How does a small protein grip a helical surface that mixes acidic and basic side chains with leucine, alanine and tyrosine? It has to cover the nonpolar parts while placing its own charges where they meet more attraction than repulsion. Here that surface belongs to a glutamyl-tRNA amidotransferase from the Parcubacteria group, and the binder is a helical minibinder of 72 residues. All structures and binding effects below are computed, not measured, and may be mistaken.

The target sequence is: MSILDTLDQDISQSLRAKDELALLTFRQTKTALQNAEIANGRKPLSDEQVQKVLRSEVKKRRDAIELYQRGGRPELAEKEQREIELVSRYLPPELSEATIRSAVKAAIERLGATSPKEMGAVIGAAMTELKGAADGGAVSRIVKEELGST

The starting binder is: SAREEAEAKLDRLRRDPNNADAARGFLAAAAGLDPEGKKVFRRALERFLDENDPDPETRDALEVARRILEGQ

The two are predicted to dock like this:
Amino acid sequence: MSILDTLDQDISQSLRAKDELALLTFRQTKTALQNAEIANGRKPLSDEQVQKVLRSEVKKRRDAIELYQRGGRPELAEKEQREIELVSRYLPPELSEATIRSAVKAAIERLGATSPKEMGAVIGAAMTELKGAADGGAVSRIVKEELGST
Amino acid sequence: SAREEAEAKLDRLRRDPNNADAARGFLAAAAGLDPEGKKVFRRALERFLDENDPDPETRDALEVARRILEGQ
Repeated sequence: MSILDTLDQDISQSLRAKDELALLTFRQTKTALQNAEIANGRKPLSDEQVQKVLRSEVKKRRDAIELYQRGGRPELAEKEQREIELVSRYLPPELSEATIRSAVKAAIERLGATSPKEMGAVIGAAMTELKGAADGGAVSRIVKEELGST
Repeated sequence: SAREEAEAKLDRLRRDPNNADAARGFLAAAAGLDPEGKKVFRRALERFLDENDPDPETRDALEVARRILEGQ
């Protein structure tokens, strides 16, 4: 069963339960995946591509949470957090920082990387090792830390 | 740039005033604008809100963006 089929089932269940938040969140998620399929030449997305779309949906909501909190609207931040929980149902658990750091160290060793100018190559190798399961921002931050300490 | 992102998101909102994703994007871009960009986009956002009636989710995001553009 594809993720789009699963989303359709969750949309139908949300309609029957009159769960407006879930309904809107799943519809927005489906739209994001459909737009990504169009950008992918109208071909089905790989699991890695799906995870990238979903992590982007989560990140946009995390950024909004920060701004809503700073703007004195914690109730809006709470709503965004609930949406993140709904989207995250379709994601594997986030990799630990320790797991990401281990992959980054291995990539640095394999490439013989010694300076920040090699950061892009290290990020690419680490993302390949992690099979795209890690947040790119987290990988980038950890690569910067590891190359900066050498 | 933040200006390019803000304009792109506002254009998407003009085509679909209930696009909450575009409203989130505009909110994020607004937080990164320089003072002149904030002036320009505050006026553009006020005009958009005068001419449209977005749904509550979209309006809530845009009202927070308005506060950011006003320097709060």

The binder faces the target with its second and fourth helices. Each variant is made from the working design, the best one so far, and compared with it.

What happens with lysine in place of the binder's Leu27? Predicted affinity falls sharply, and no reliable bound structure emerges. Leu27, on the second helix, rests against the target's Leu67 and Tyr68. Lysine probably brings a charge to a patch where shedding water is costly.

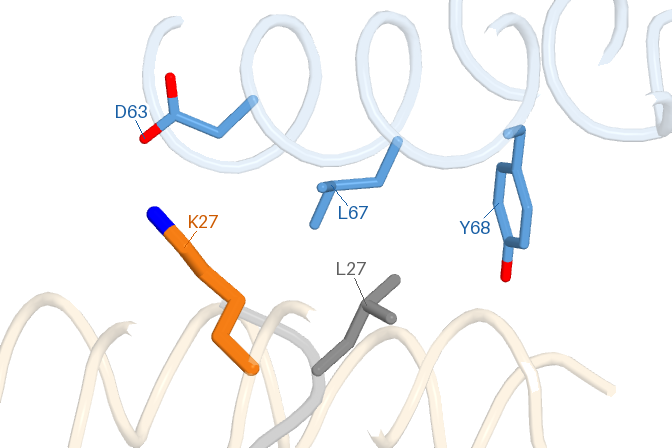
Lysine in place of Leu27 near the target's Asp63, Leu67 and Tyr68, with the old side chain gray, the new one orange and target residues blue. These views use one predicted model apiece and draw its polar contacts as dashes; some don't hold up in repeat predictions, and the text doesn't count them.

How does valine in place of Ala31 fare, one turn along the same helix? It makes a far poorer predicted binder, with no dependable placement on the target. Ala31 lies against the target's Leu67. Valine is also nonpolar, so the likely trouble is its branched shape, which takes more room and suits a helix less well.

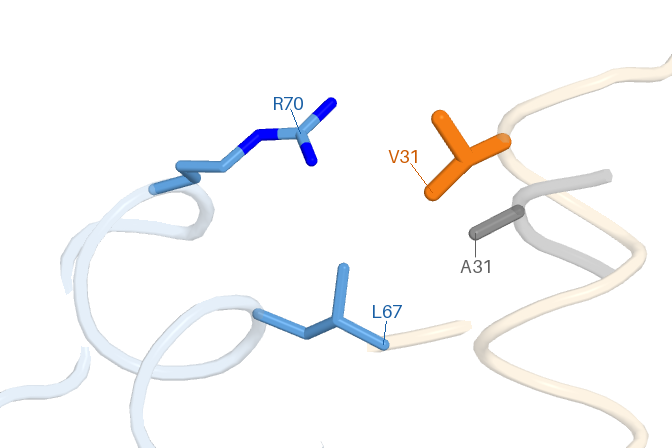
Valine in place of Ala31, beside the target's Leu67 and Arg70.

What does glutamine in place of the binder's Arg24 do? The modelled interaction gets much weaker, and the binding arrangement becomes uncertain. Arg24 lies along the target's Arg61, despite their like charges, and forms salt bridges with the target's Glu80 and Glu83. Shorter, neutral glutamine cannot form those bridges, which appear to outweigh the repulsion.

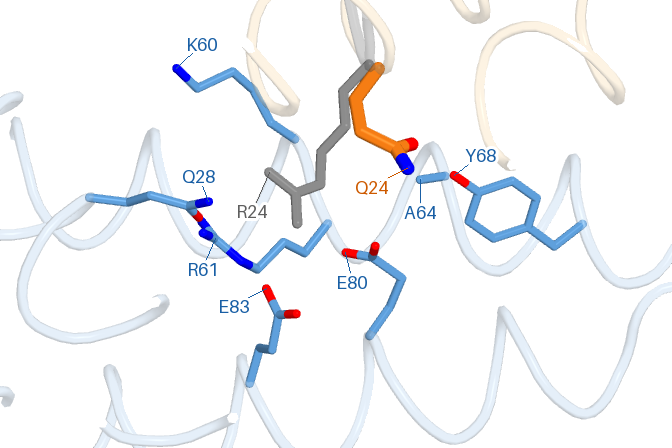
Glutamine in place of Arg24, overlaid on the working design's pose near the target's Arg61, Glu80 and Glu83.

What about arginine in place of Lys9, valine in place of Asn19, histidine in place of Leu27 and arginine in place of Val64, all together? The set is predicted to be very harmful, leaving no trustworthy complex. The binder's Lys9 and Asn19 have no steady target contact, but Leu27 and Val64 both lean on the target's Tyr68. Polar replacements around that ring are a plausible cause, though no single mutation can be blamed.

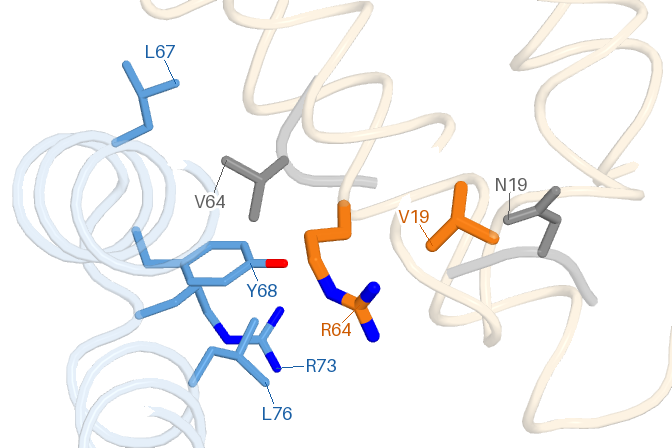
Arginine in place of Val64 and valine in place of Asn19, overlaid on the working design's pose with the target's Leu67, Tyr68, Arg73 and Leu76.

What follows from glutamine in place of Asp60, on the binder's fourth helix? Predicted affinity drops steeply, and the binder finds no convincing position. Asp60 forms a salt bridge with the target's Arg73 and sits against its Leu76. Glutamine gives up the charge pairing and puts a longer polar group beside the leucine, and either change might matter.

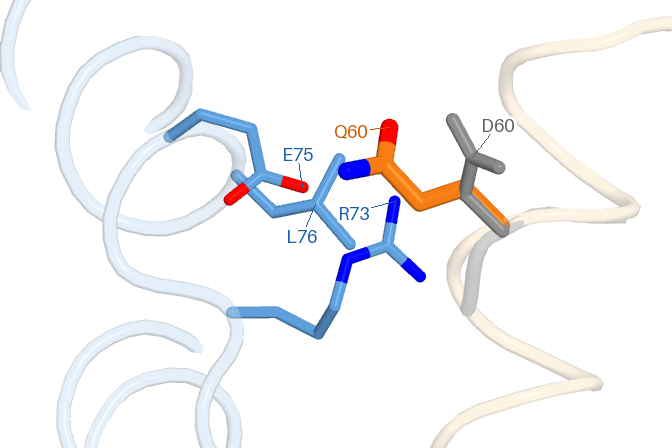
Glutamine in place of Asp60, overlaid on the working design's pose near the target's Arg73, Glu75 and Leu76.

How does the binder respond to serine in place of Ala20, methionine in place of Asp21, asparagine in place of Arg24 and leucine in place of Ala61? It becomes a much poorer predicted binder, without a credible bound structure. Ala20 and Ala61 only graze the target's Gln28 and Tyr68, respectively. Asp21, however, pairs with the target's Lys60, and Arg24 with its Glu80 and Glu83. Removing these charges could explain the result, but the mutations are not separated.

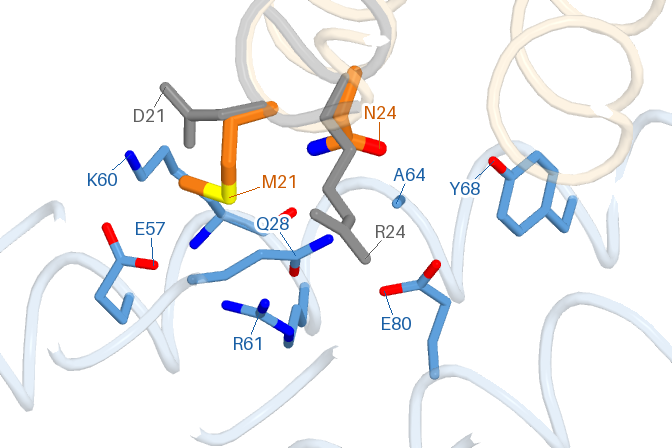
Asparagine in place of Arg24 and methionine in place of Asp21, overlaid on the working design's pose near the target's Lys60, Arg61 and Glu80.

What is the effect of methionine in place of Leu27? The modelled interaction gets weaker. Methionine keeps the contacts with the target's Leu67 and Tyr68 and also reaches Ala64. Elsewhere, the binder's Arg24 loses its packing against the target's Arg61, and the binder's Glu57 loses a hydrogen bond to the target's Gln28. Leucine's shape may seat the whole interface better than a longer, more flexible chain does.

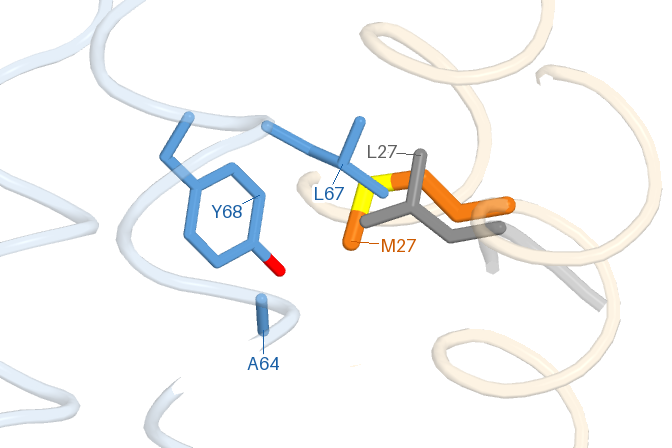
Methionine in place of Leu27, among the target's Ala64, Leu67 and Tyr68.

Where does asparagine in place of the binder's Glu57 lead? Predicted affinity rises, and this variant becomes the working design. Glu57, on the fourth helix, bonds to the target's Gln28 and Lys79 but sits close to the negative Glu80 and Glu83. Asparagine keeps only a hydrogen bond to Lys79, and relief from that repulsion probably repays the loss. The binder's Arg24 also gains packing against the target's Lys60 and Ala64.

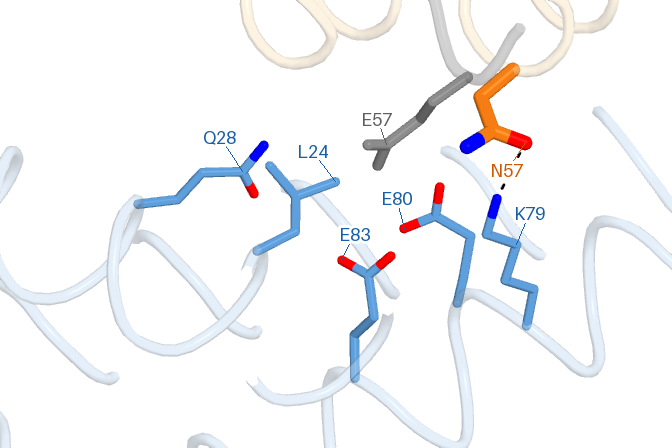
Asparagine in place of Glu57, near the target's Gln28, Lys79, Glu80 and Glu83.

What comes of arginine in place of the binder's Ala61? The mutation is predicted to be helpful and is carried forward. In the working design, alanine simply rests against the target's Tyr68. Arginine keeps that packing, hydrogen-bonds to the tyrosine and forms a salt bridge with the target's Glu80. Its long stem and charged tip seem well matched to a spot where an aromatic ring borders an acid.

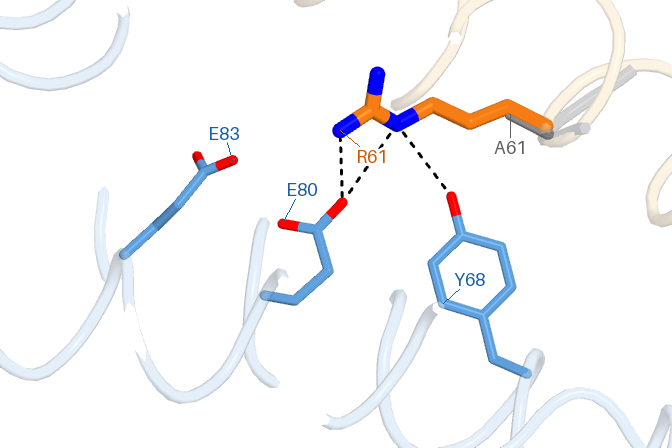
Arginine in place of Ala61, with the target's Tyr68, Glu80 and Glu83.

What results from combining alanine in place of Lys9, serine in place of Ala20, phenylalanine in place of Leu49 and aspartate in place of Asn57? The variant is a better predicted binder, and all these mutations join the working design. Ser20 hydrogen-bonds to the target's Gln28, which alanine only brushed. Asp57 turns the hydrogen bond with the target's Lys79 into a salt bridge, and, being shorter than the original glutamate, apparently stays clear of Glu80 and Glu83. The binder's Asp60 and Val64 also gain packing against the target's Arg73. Positions 9 and 49 make no steady target contact before or after, and the credit belongs to the set.

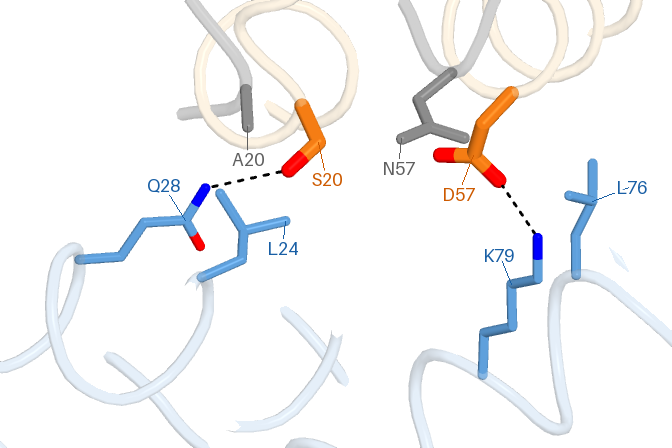
Aspartate in place of Asn57 and serine in place of Ala20, near the target's Leu24, Gln28, Leu76 and Lys79.

What does glutamine in place of Lys38, on the binder's third helix, do? Predicted affinity is about unchanged, and the working design keeps lysine. Neither side chain has a lasting contact with the target, so the lost charge presumably has little bearing on the interface.

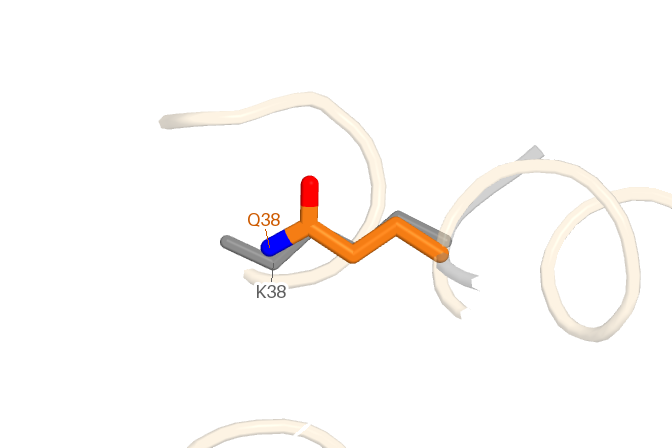
Glutamine in place of Lys38, with no target residue near enough to draw.

How about tyrosine in place of Leu27, leucine in place of Ala29, alanine in place of Asp60 and leucine in place of the binder's Arg61? The modelled interaction gets far weaker, and no arrangement is well supported. Ala29 has no steady target contact, but Leu27 now fits against the target's Ala64, Leu67 and Tyr68, where tyrosine may be too bulky. The other replacements cannot make Asp60's salt bridge to the target's Arg73 or Arg61's polar bonds to its Tyr68 and Glu80. Which change matters most is unresolved.

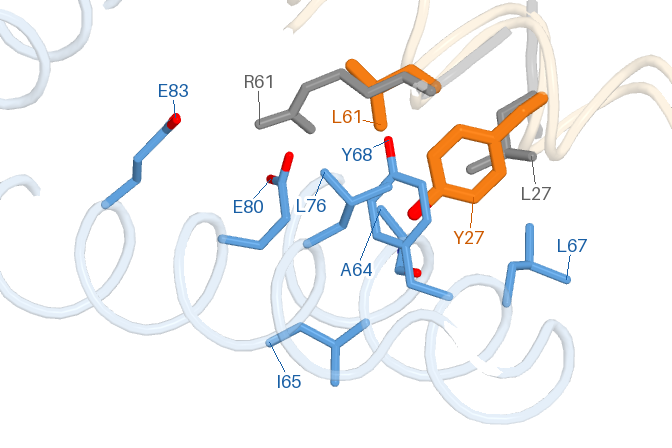
Tyrosine in place of Leu27 and leucine in place of Arg61, overlaid on the working design's pose near the target's Ala64, Leu67, Tyr68 and Glu80.

What happens with glutamate in place of the binder's Val40? The mutation is predicted to be harmless but brings no clear gain, so it is not kept. This third-helix position makes no steady target contact with either residue, which likely explains why so different a side chain is tolerated.

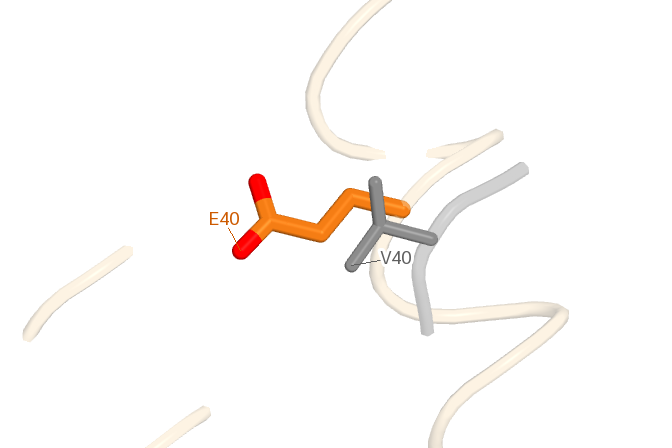
Glutamate in place of Val40, with no target residue within drawing range.

How does glutamate in place of the binder's Asp21 perform? It gives a poorer predicted binder. Asp21 packs against the target's Gln28 and forms a salt bridge with its Lys60, while lying near its like-charged Glu57. Glutamate retains both the bridge and the repulsion but loses the Gln28 contact, suggesting that length matters here.

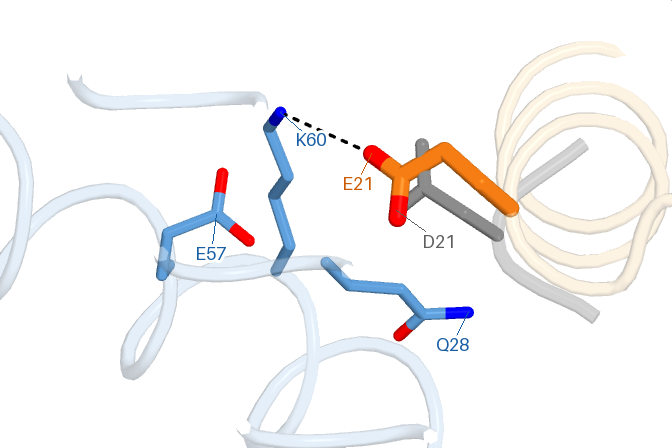
Glutamate in place of Asp21, near the target's Gln28, Glu57 and Lys60.

And asparagine in place of Asp21? Predicted affinity falls, so aspartate stays. Asparagine preserves the packing against the target's Gln28 and escapes the repulsion from its Glu57, but forfeits the salt bridge with Lys60. Taken with the glutamate result, this implies that the position needs both a short side chain and a negative charge.

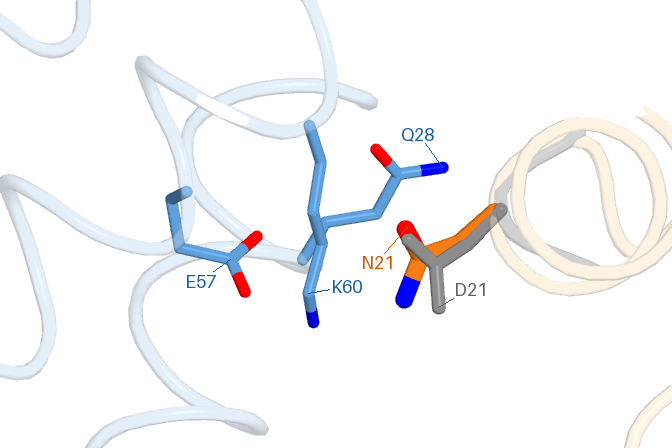
Asparagine in place of Asp21, beside the target's Gln28, Glu57 and Lys60.

What is the outcome of isoleucine in place of the binder's Asp60? The modelled interaction stays about as strong, and aspartate is retained. Isoleucine loses the salt bridge to the target's Arg73 but still packs against Arg73 and Leu76, so nonpolar contact may compensate. The charge is therefore dispensable in this design. Glutamine may have offered neither advantage, although it was tried in the starting binder, whose other contacts differ.

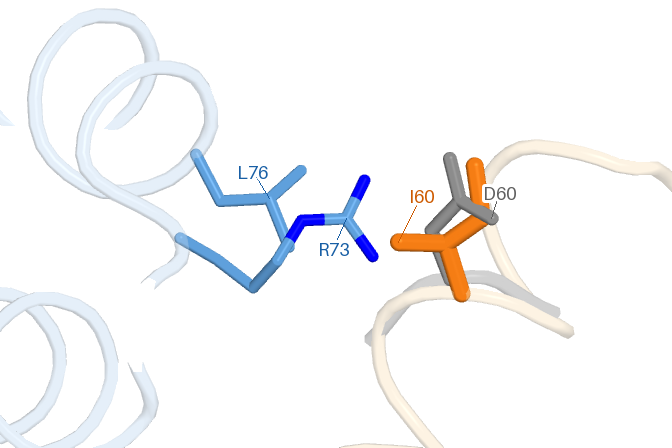
Isoleucine in place of Asp60, against the target's Arg73 and Leu76.

What do glutamate in place of Arg24, methionine in place of Leu27, proline in place of Asp57 and lysine in place of Arg67 do together? They are predicted to be very harmful. The binder's Glu24 hydrogen-bonds to the target's Tyr68 but meets repulsion from Glu80, where arginine formed a salt bridge. Met27 loses touch with the target's Ala64, and Pro57 drops the bridge to its Lys79. The binder's Ser20 and Asp21 also lose their bonds to the target's Gln28 and Lys60.

There are some gains: Lys67 trades a repulsion from the target's Arg73 for a hydrogen bond to its Gly71 backbone, and the binder's Ile68 meets the target's Leu67. The broken charge pairs probably outweigh these, though the blame cannot be divided, and the working design stands.

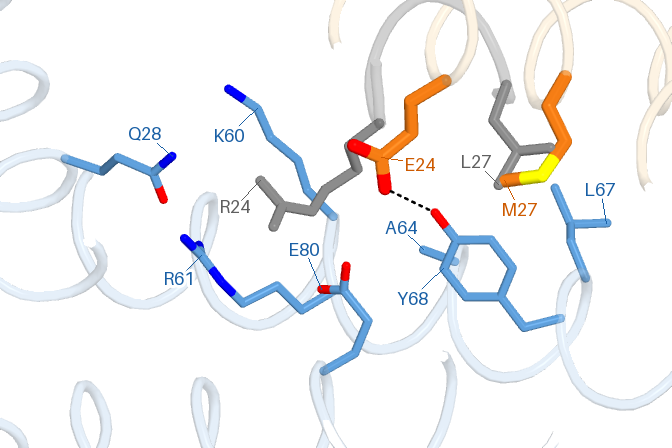
Glutamate in place of Arg24 and methionine in place of Leu27, near the target's Arg61, Ala64, Leu67, Tyr68 and Glu80.

The best design overall carries Ala9, Ser20, Phe49, Asp57 and Arg61. It is a far better predicted binder than the starting one, and its interface is modelled with confidence.

Its sequence is: SAREEAEAALDRLRRDPNNSDAARGFLAAAAGLDPEGKKVFRRALERFFDENDPDPDTRDRLEVARRILEGQ

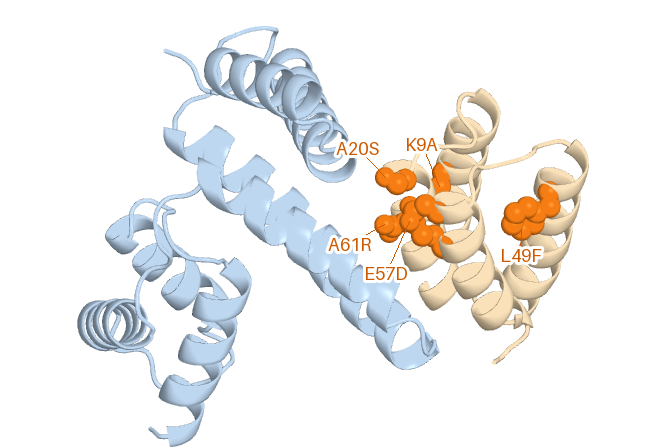
The whole final complex, with the target pale blue, the binder pale orange and side chains that differ from the start as orange spheres.

For this target, the predictions favor a closely fitted nonpolar center on its Ala64, Leu67 and Tyr68. The binder supplies this with leucine at 27 and a small alanine at 31, while its Val64 covers the target's Tyr68 and Arg73. Around that center, they favor arginines at binder positions 24 and 61, long enough to lie along the surface and reach the target's Glu80 and, from 24, Glu83.

Short aspartates suit position 21, facing the target's Lys60, and position 57, facing its Lys79. Serine at 20 offers a hydrogen bond to the target's Gln28, although it and Asp57 are supported only as part of a set. Position 60 accepts aspartate or isoleucine against the target's Arg73 and Leu76, and changes at 38 and 40 make little difference. The predictions argue against lysine or methionine at 27, added bulk at 31, removing the positive charge at 24, lengthening or neutralizing Asp21, glutamine at 60, and a long acid at 57 that approaches the target's glutamates.